Side-chain replacements in a nanobody against a Rikenellaceae protein

The target is a predicted transcriptional regulator from Rikenellaceae, possibly just one domain of it.

Target sequence: MNTKITELTRGEEEIMQILWRLGDAVVNDIIARTDEPHPKYTTVATFLKILENKGFVSHTAEGKSHRYFPLIGREEYARGVMSSMLSSYFDGSLAQLVSFFSRHENISAREMDEILEIMRNAKK

The binder is a nanobody of 121 residues, with three binding loops called CDR1, CDR2 and CDR3.

Starting sequence: QVQLQESGGGLVQAGGSLRLSCAASRSFPFGFAVNWYRQPPGMQRELVATITSDGKTYYADSVKGRFTISRDRARNTVYLQMNSLKPEDTGVYYCNALRIELRELGKQNYWGQGTQVTVSS

Structure prediction before any mutation:
Amino acid sequence: MNTKITELTRGEEEIMQILWRLGDAVVNDIIARTDEPHPKYTTVATFLKILENKGFVSHTAEGKSHRYFPLIGREEYARGVMSSMLSSYFDGSLAQLVSFFSRHENISAREMDEILEIMRNAKK
Amino acid sequence: QVQLQESGGGLVQAGGSLRLSCAASRSFPFGFAVNWYRQPPGMQRELVATITSDGKTYYADSVKGRFTISRDRARNTVYLQMNSLKPEDTGVYYCNALRIELRELGKQNYWGQGTQVTVSS
Repeated sequence: MNTKITELTRGEEEIMQILWRLGDAVVNDIIARTDEPHPKYTTVATFLKILENKGFVSHTAEGKSHRYFPLIGREEYARGVMSSMLSSYFDGSLAQLVSFFSRHENISAREMDEILEIMRNAKK
Repeated sequence: QVQLQESGGGLVQAGGSLRLSCAASRSFPFGFAVNWYRQPPGMQRELVATITSDGKTYYADSVKGRFTISRDRARNTVYLQMNSLKPEDTGVYYCNALRIELRELGKQNYWGQGTQVTVSS
């Protein structure tokens, strides 16, 4: 399987996180949810156009403005990111990911037992 | 790859109902959002309704409460139920299926040929 993440800039991803939280929004609603200093209206509108061209968002008309919404859910995007990380850094192997954390993190024996029990119970 | 075919358009009196269908030549795999657009005579094409890849629905203000988008995965078909039709709903209705290529820069974007809806007063 060939999986790659569609590249989002930091600003684009910030807007997606806001839209996933709000469900849908006009530009001013998005601005209100950013950290200070707030971006200019035109900056957010430009990111939304880029995201729309990439297929991440769409809009409906609301008066003279647009109401934007995500076309892909946050969970689906997160699965793509996880799959890409596994492919790029762990040869697509969940076992290698778990091995990495056991070598480079302080995973307790209790936590390891919990992980193994979760995986045993998911096996069919 | 995916071919989309709309059906169910036609002439209907104001207040009536139509159900549009958008049939896909292959399964809609996970990751596809499906949109209905319409193009009124002499006007720009506008989004009418969306069902997102994770099943959420969105509607233009002009059709909320009257139109319902739904998906039948077993039949590889998306429907647009249009109730309480108005002359302003007249136009060519297009089905659009869109998927982000999460592994590649780009997207899969498919359009149907369109189906005419005419609402007489």

The site spans the target's N-terminal stretch, Met1 to Glu7, a loop at Gly23 and Asp24, and the helices, strands and loops between Asn53 and Ser83. Numbering runs sequentially along each chain rather than following an antibody scheme. All structures and binding changes here are computed predictions, not observations. Each design is made from the best design so far and compared with it.

Design 1. The binder takes aspartate in place of Thr52, in CDR2. The starting nanobody has no reliable placement on the target, so the threonine's contacts are unknown. Predicted affinity falls, and the starting sequence is kept. The new complex is just as uncertain, leaving no structural explanation for why the negative charge fares worse.

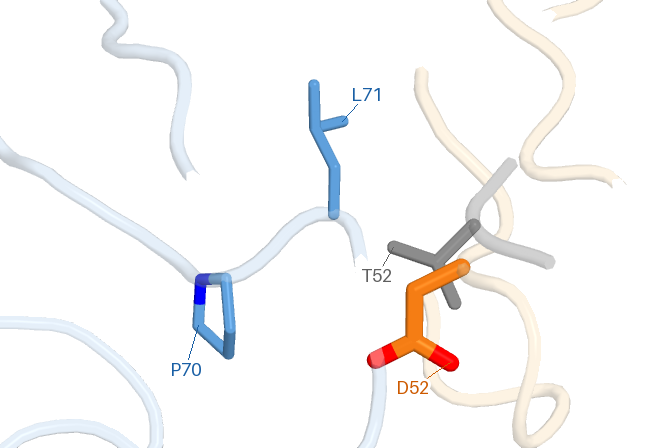
Aspartate in place of binder Thr52, near target Pro70 and Leu71, with the old side chain gray, the new one orange and target residues blue. Only one of the repeated predictions is pictured each time, with dashes for its possible hydrogen bonds; the text counts only contacts that most of the models share.

Design 2. Arginine goes in place of Lys56, another CDR2 residue whose partners cannot yet be assigned. This is a better predicted binder and becomes the best design so far. The model now settles on a pose, in which Arg56 hydrogen-bonds to the backbone of target Pro70. Both side chains are positive, so the benefit probably comes from arginine's longer reach and its broad, hydrogen-donating guanidinium group.

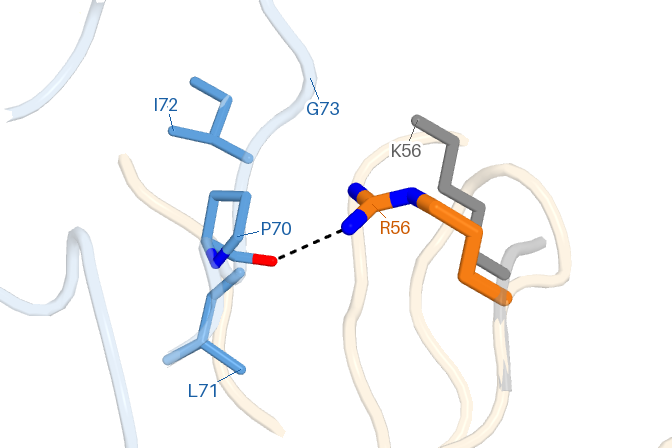
Arginine in place of binder Lys56, with target Pro70, Leu71, Ile72 and Gly73.

Design 3. In CDR3, phenylalanine stands in place of Leu105, which only grazes target Thr3, Lys4, Ile5 and Glu7. The result is a predicted gain, and it is carried forward. Phe105 lies against target Ile5 and Glu7 and forms a main-chain hydrogen bond with Ile5, although binder Ile100 loses touch with target Ile72. The larger, flat ring may seat the loop well enough for the two backbones to pair.

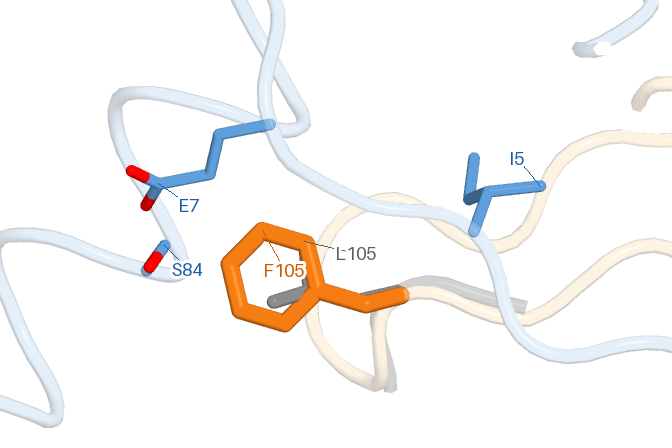
Phenylalanine in place of binder Leu105, with target Ile5, Glu7 and Ser84.

Design 4. Three replacements come together: tyrosine in place of Phe32 in CDR1, histidine in place of Tyr58 in CDR2, and threonine in place of Glu104 in CDR3. Of the old residues, only Tyr58 has lasting contacts, hydrogen-bonding to the backbone of target Gly23 and resting on Asp24 and Phe69. Predicted affinity rises, and all three are retained. His58 keeps just the Phe69 contact, Thr104 brushes target Lys4, and Tyr32 has no regular partner. Elsewhere, binder Ala33, Ile100 and Phe105 gain contact with target Leu71, Ile72 and Thr6, respectively. The interface may have settled more snugly, but no single replacement can take the credit.

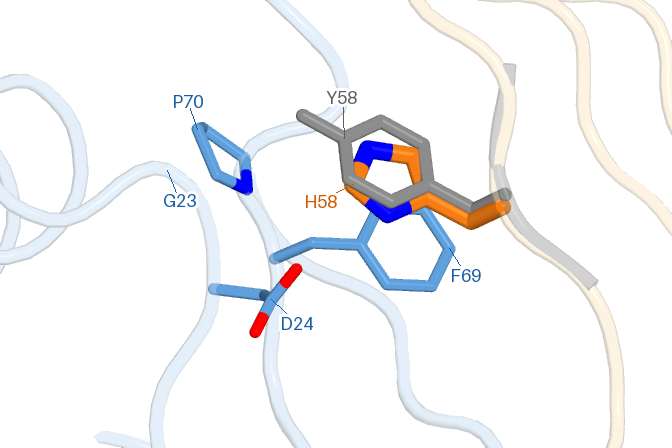
Histidine in place of binder Tyr58, with target Gly23, Asp24, Phe69 and Pro70.

Design 5. Isoleucine is tried in place of Lys107 in CDR3. The lysine pairs its main chain with target Thr3, lies along Ile5 and Lys54, and hydrogen-bonds to the backbone of Asn53. A large predicted loss follows, so lysine stays. Ile107 preserves only the Thr3 pairing, and contacts shift further away too, with binder Arg56 losing its bond to target Pro70. A short, branched hydrocarbon cannot donate a hydrogen bond as lysine's amine does, which likely accounts for part of the cost.

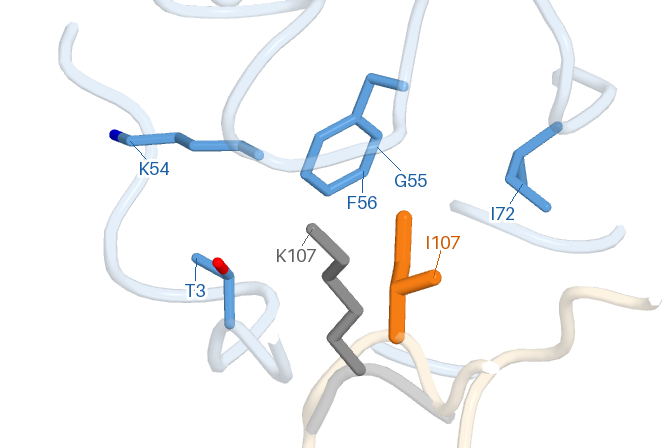
Isoleucine in place of binder Lys107, with the old binder laid onto the new pose and target Thr3, Lys54, Gly55, Phe56 and Ile72 shown.

Design 6. This design has leucine in place of Ile100, a CDR3 residue nestled among target Ile5, Gly55, Phe56 and Ile72. Predicted affinity is essentially unchanged, and isoleucine is kept. Leu100 touches only Gly55 and Phe56, and binder Leu102 and Phe105 also give up some packing. Covering the middle of this hydrophobic patch may matter more than exactly how the side chain branches.

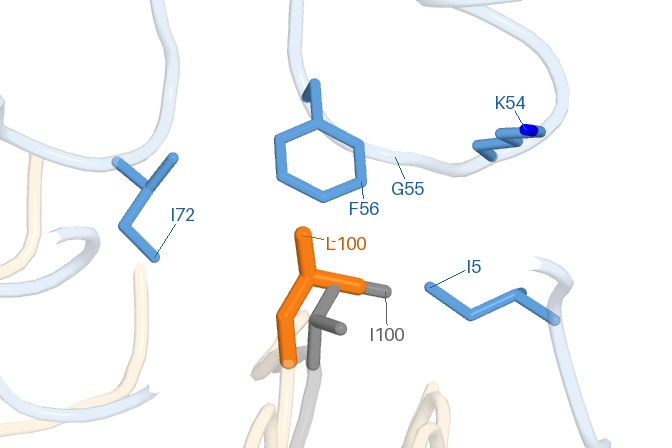
Leucine in place of binder Ile100, with target Ile5, Lys54, Gly55, Phe56 and Ile72.

Design 7. Aspartate goes in place of Tyr110, which skims target Met1 and Asn2 from the end of CDR3. The two designs are about level by the score, so tyrosine remains. Asp110 makes only glancing contact with Met1. Tolerance of so different a side chain suggests that this position contributes little.

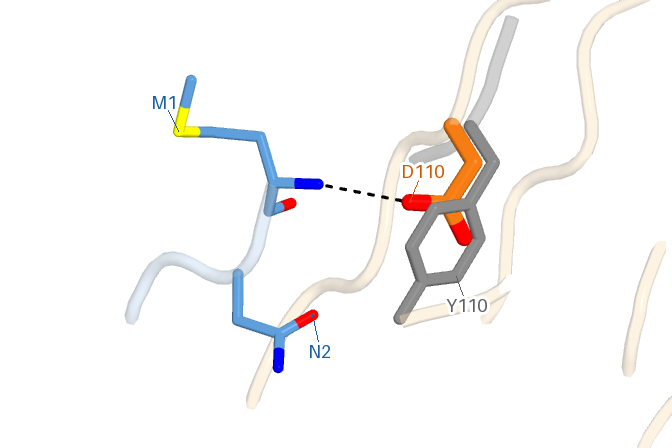
Aspartate in place of binder Tyr110, with target Met1 and Asn2.

Design 8. The binder receives phenylalanine in place of Tyr59 in CDR2, plus tryptophan in place of Leu98 and tyrosine in place of Arg103 in CDR3. Leu98 sits against target Gly55, while Tyr59 and Arg103 lightly touch target Thr60 and Ser83, respectively. This is a much poorer predicted binder, and all three are dropped. Trp98 hydrogen-bonds to the Gly55 backbone and reaches Leu71, Tyr103 leans on Ser83, and Phe59 still grazes Thr60. However, binder Phe105 loses its main-chain bond to target Ile5, Ile100 also leaves Ile5, and Leu102 leaves target Gly80. The added bulk may push CDR3 out of position, though the blame cannot be pinned on one replacement.

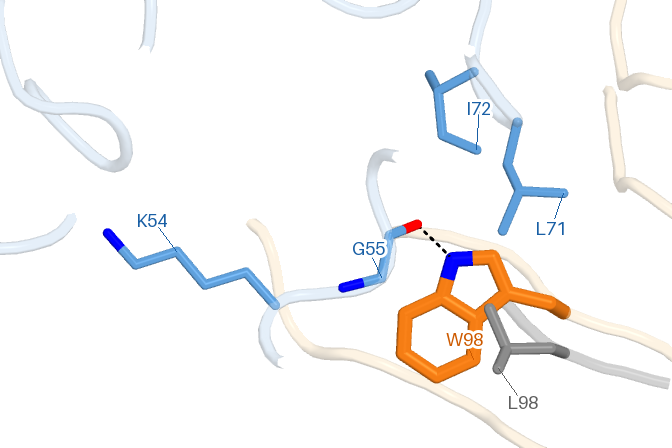
Tryptophan in place of binder Leu98, with target Lys54, Gly55, Leu71 and Ile72.

Design 9. In CDR3, isoleucine is put in place of Gly106, which has only faint contact with target Thr3 and Lys4. The design is superior by the score and becomes the best design so far. Ile106 rests on target Asn2, while binder Phe105 and Lys107 give up packing on target Thr6 and Ile5, respectively. Glycine is flexible, whereas β-branched isoleucine favors an extended backbone. The replacement may therefore steady the segment that pairs with the target's N-terminal strand, besides adding contact surface.

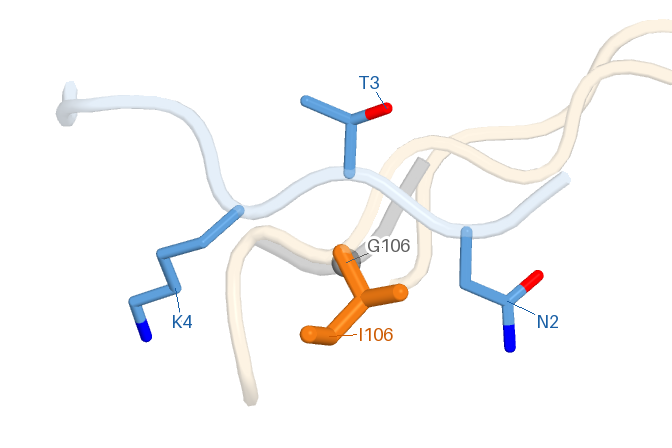
Isoleucine in place of binder Gly106, with target Asn2, Thr3 and Lys4.

Design 10. Tyrosine stands in place of Thr104, whose backbone now hydrogen-bonds to target Lys4. There is no clear predicted gain or loss, and threonine stays. Tyr104 makes the same bond, with some contacts reshuffled elsewhere. Because that bond uses the binder's main chain, the side chain probably has room to vary.

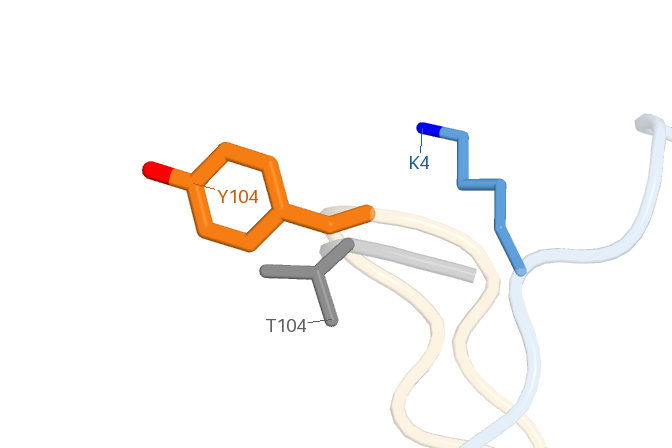
Tyrosine in place of binder Thr104, with target Lys4.

Design 11. Back in CDR2, phenylalanine goes in place of Thr52, which in the current pose lies against target Leu71. Predicted affinity falls sharply, and the replacement is discarded. The ring touches both Leu71 and Phe69, but binder Ser53 and Arg56 lose their hydrogen bonds to target Glu76 and Pro70, and binder Ala33 parts from Leu71. It seems to wedge its neighbors away. Together with the earlier aspartate, this suggests a position suited to a small, uncharged residue.

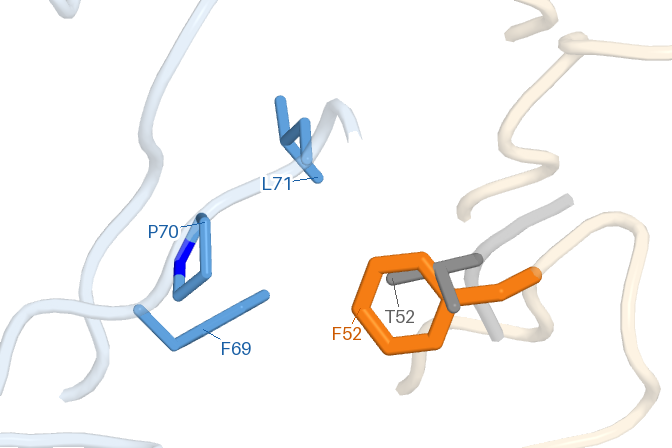
Phenylalanine in place of binder Thr52, with target Phe69, Pro70 and Leu71.

Design 12. Here tyrosine is in place of Phe105, which bonds to the main chain of target Ile5 and packs against Ile5 and Glu7. Predicted affinity holds about steady, so phenylalanine is retained. Tyr105 preserves those interactions and also reaches target Thr6 and Phe56. The aromatic ring common to both probably does the useful work, with the hydroxyl adding little.

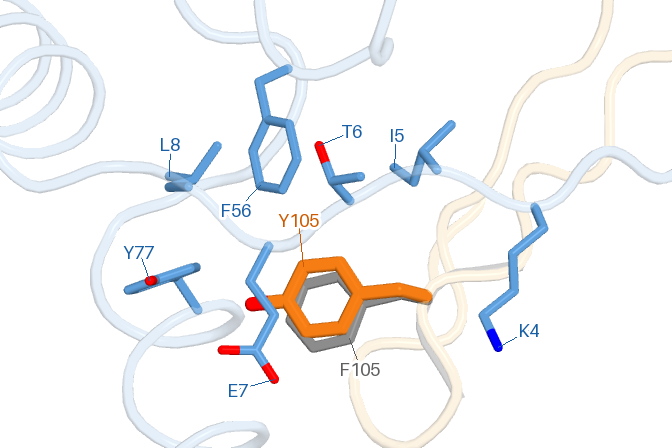
Tyrosine in place of binder Phe105, with target Lys4 through Leu8, Phe56 and Tyr77.

Design 13. Aspartate is tried in place of Asn109, a CDR3 residue paired backbone to backbone with target Met1. The design is an equivalent predicted binder and is not adopted. Asp109 keeps the pairing, although binder Ala33 loses contact with target Leu71. As at position 104, a main-chain bond appears fairly indifferent to the side chain.

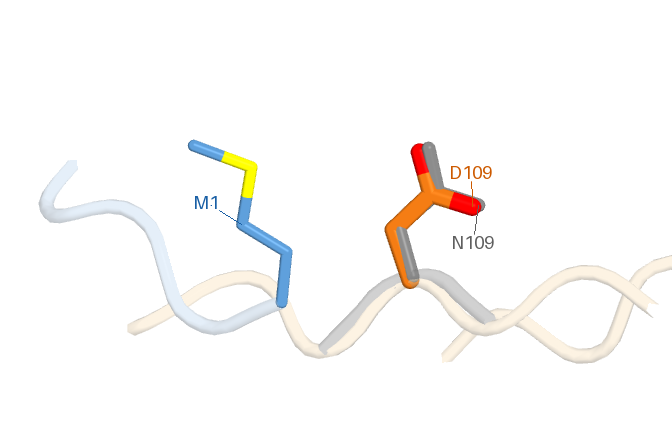
Aspartate in place of binder Asn109, with target Met1.

Design 14. Histidine goes in place of Lys107, which still hydrogen-bonds to the backbones of target Thr3 and Asn53. By the score the design is far inferior, and lysine remains. His107 keeps the Thr3 pairing and packs against target Ile5 and Gly55, but the Asn53 bond disappears, and binder Leu98 loses Gly55. Both isoleucine and histidine thus forfeit the same bond. Asn53 lies at the end of a helix, where exposed carbonyl oxygens attract positive groups, so lysine's length and charge are the likely requirements.

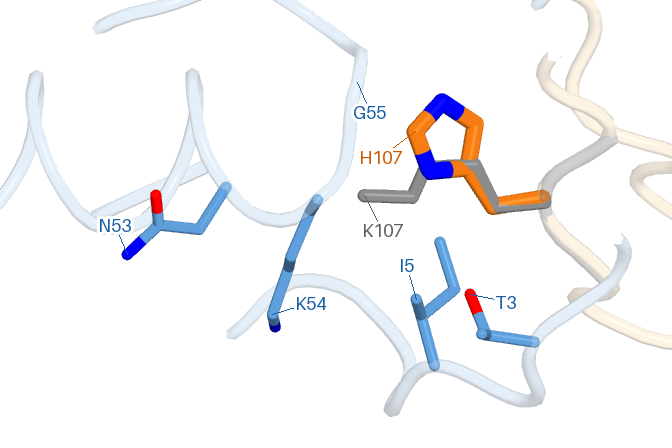
Histidine in place of binder Lys107, with target Thr3, Ile5, Asn53, Lys54 and Gly55.

Design 15. The binder takes glycine in place of Tyr59, a CDR2 residue in slight contact with target Thr60. Predicted affinity hardly moves, and tyrosine is kept. Gly59 makes the same marginal contact, suggesting that the ring does little at the interface.

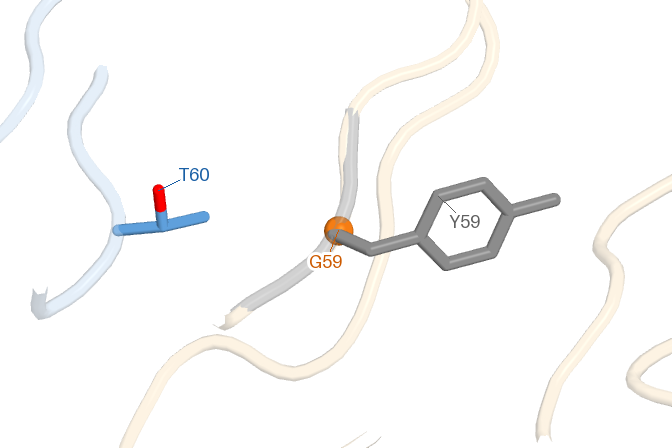
Glycine in place of binder Tyr59, with target Thr60.

Design 16. In CDR1, histidine stands in place of Gly31, which just brushes target Glu76. The predicted effect is neutral, so glycine stays. His31 finds no consistent partner on the target, and the added side chain probably lies outside the binding surface.

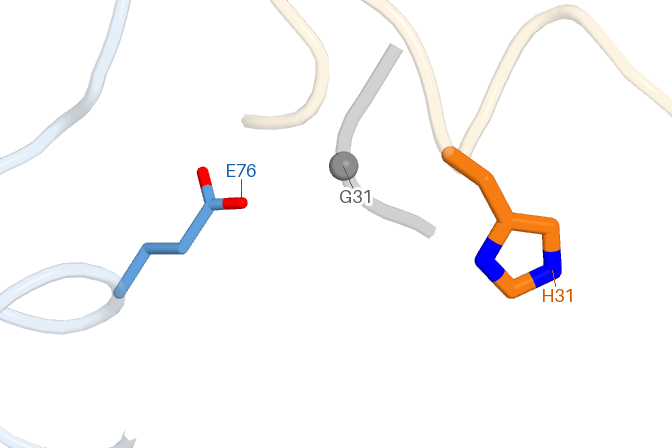
Histidine in place of binder Gly31, with target Glu76.

The best overall is design 9, which carries Tyr32, Arg56, His58, Thr104, Phe105 and Ile106. It is a far better predicted binder than the starting nanobody, and its interface is modelled with confidence.

Final sequence: QVQLQESGGGLVQAGGSLRLSCAASRSFPFGYAVNWYRQPPGMQRELVATITSDGRTHYADSVKGRFTISRDRARNTVYLQMNSLKPEDTGVYYCNALRIELRTFIKQNYWGQGTQVTVSS

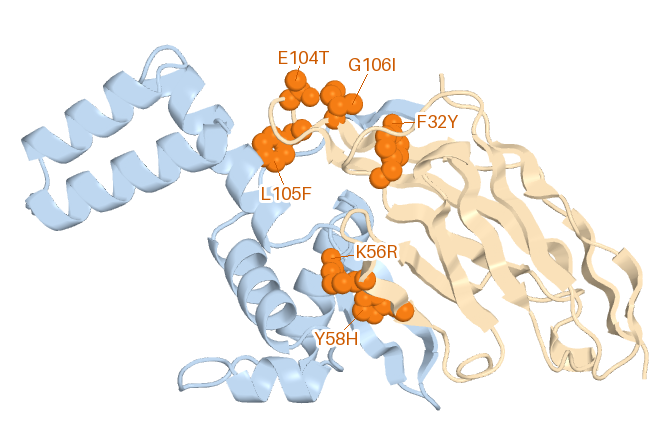
The whole final complex, with the target pale blue, the binder pale orange and side chains that differ from the start as orange spheres.

For this target, the predictions favor a CDR3 that runs alongside the N-terminal strand, with binder positions 105, 107 and 109 pairing their main chains with target Ile5, Thr3 and Met1. That segment does best with an aromatic ring at 105, isoleucine rather than glycine at 106, and lysine at 107 to reach the backbone of target Asn53. Aliphatic binder residues at 98, 100 and 102 cover the neighboring patch around target Gly55, Phe56, Ile72 and Tyr77.

In CDR2, the predictions favor a small, neutral residue at 52 against target Leu71 and arginine at 56 for the backbone of target Pro70. In the modelled interface, binder Ser53 also bonds to target Glu76, while binder Leu47, Thr50 and His58 surround target Phe69. Binder positions 31, 59, 104, 109 and 110 tolerate the single replacements tried, without predicted benefit.

The changes to avoid are a shorter, largely uncharged side chain at 107, an acid or a large ring at 52, and probably added bulk at 98 and 103 together. New contacts from a larger side chain bring no predicted advantage when they come at the cost of hydrogen bonds to the target's backbone.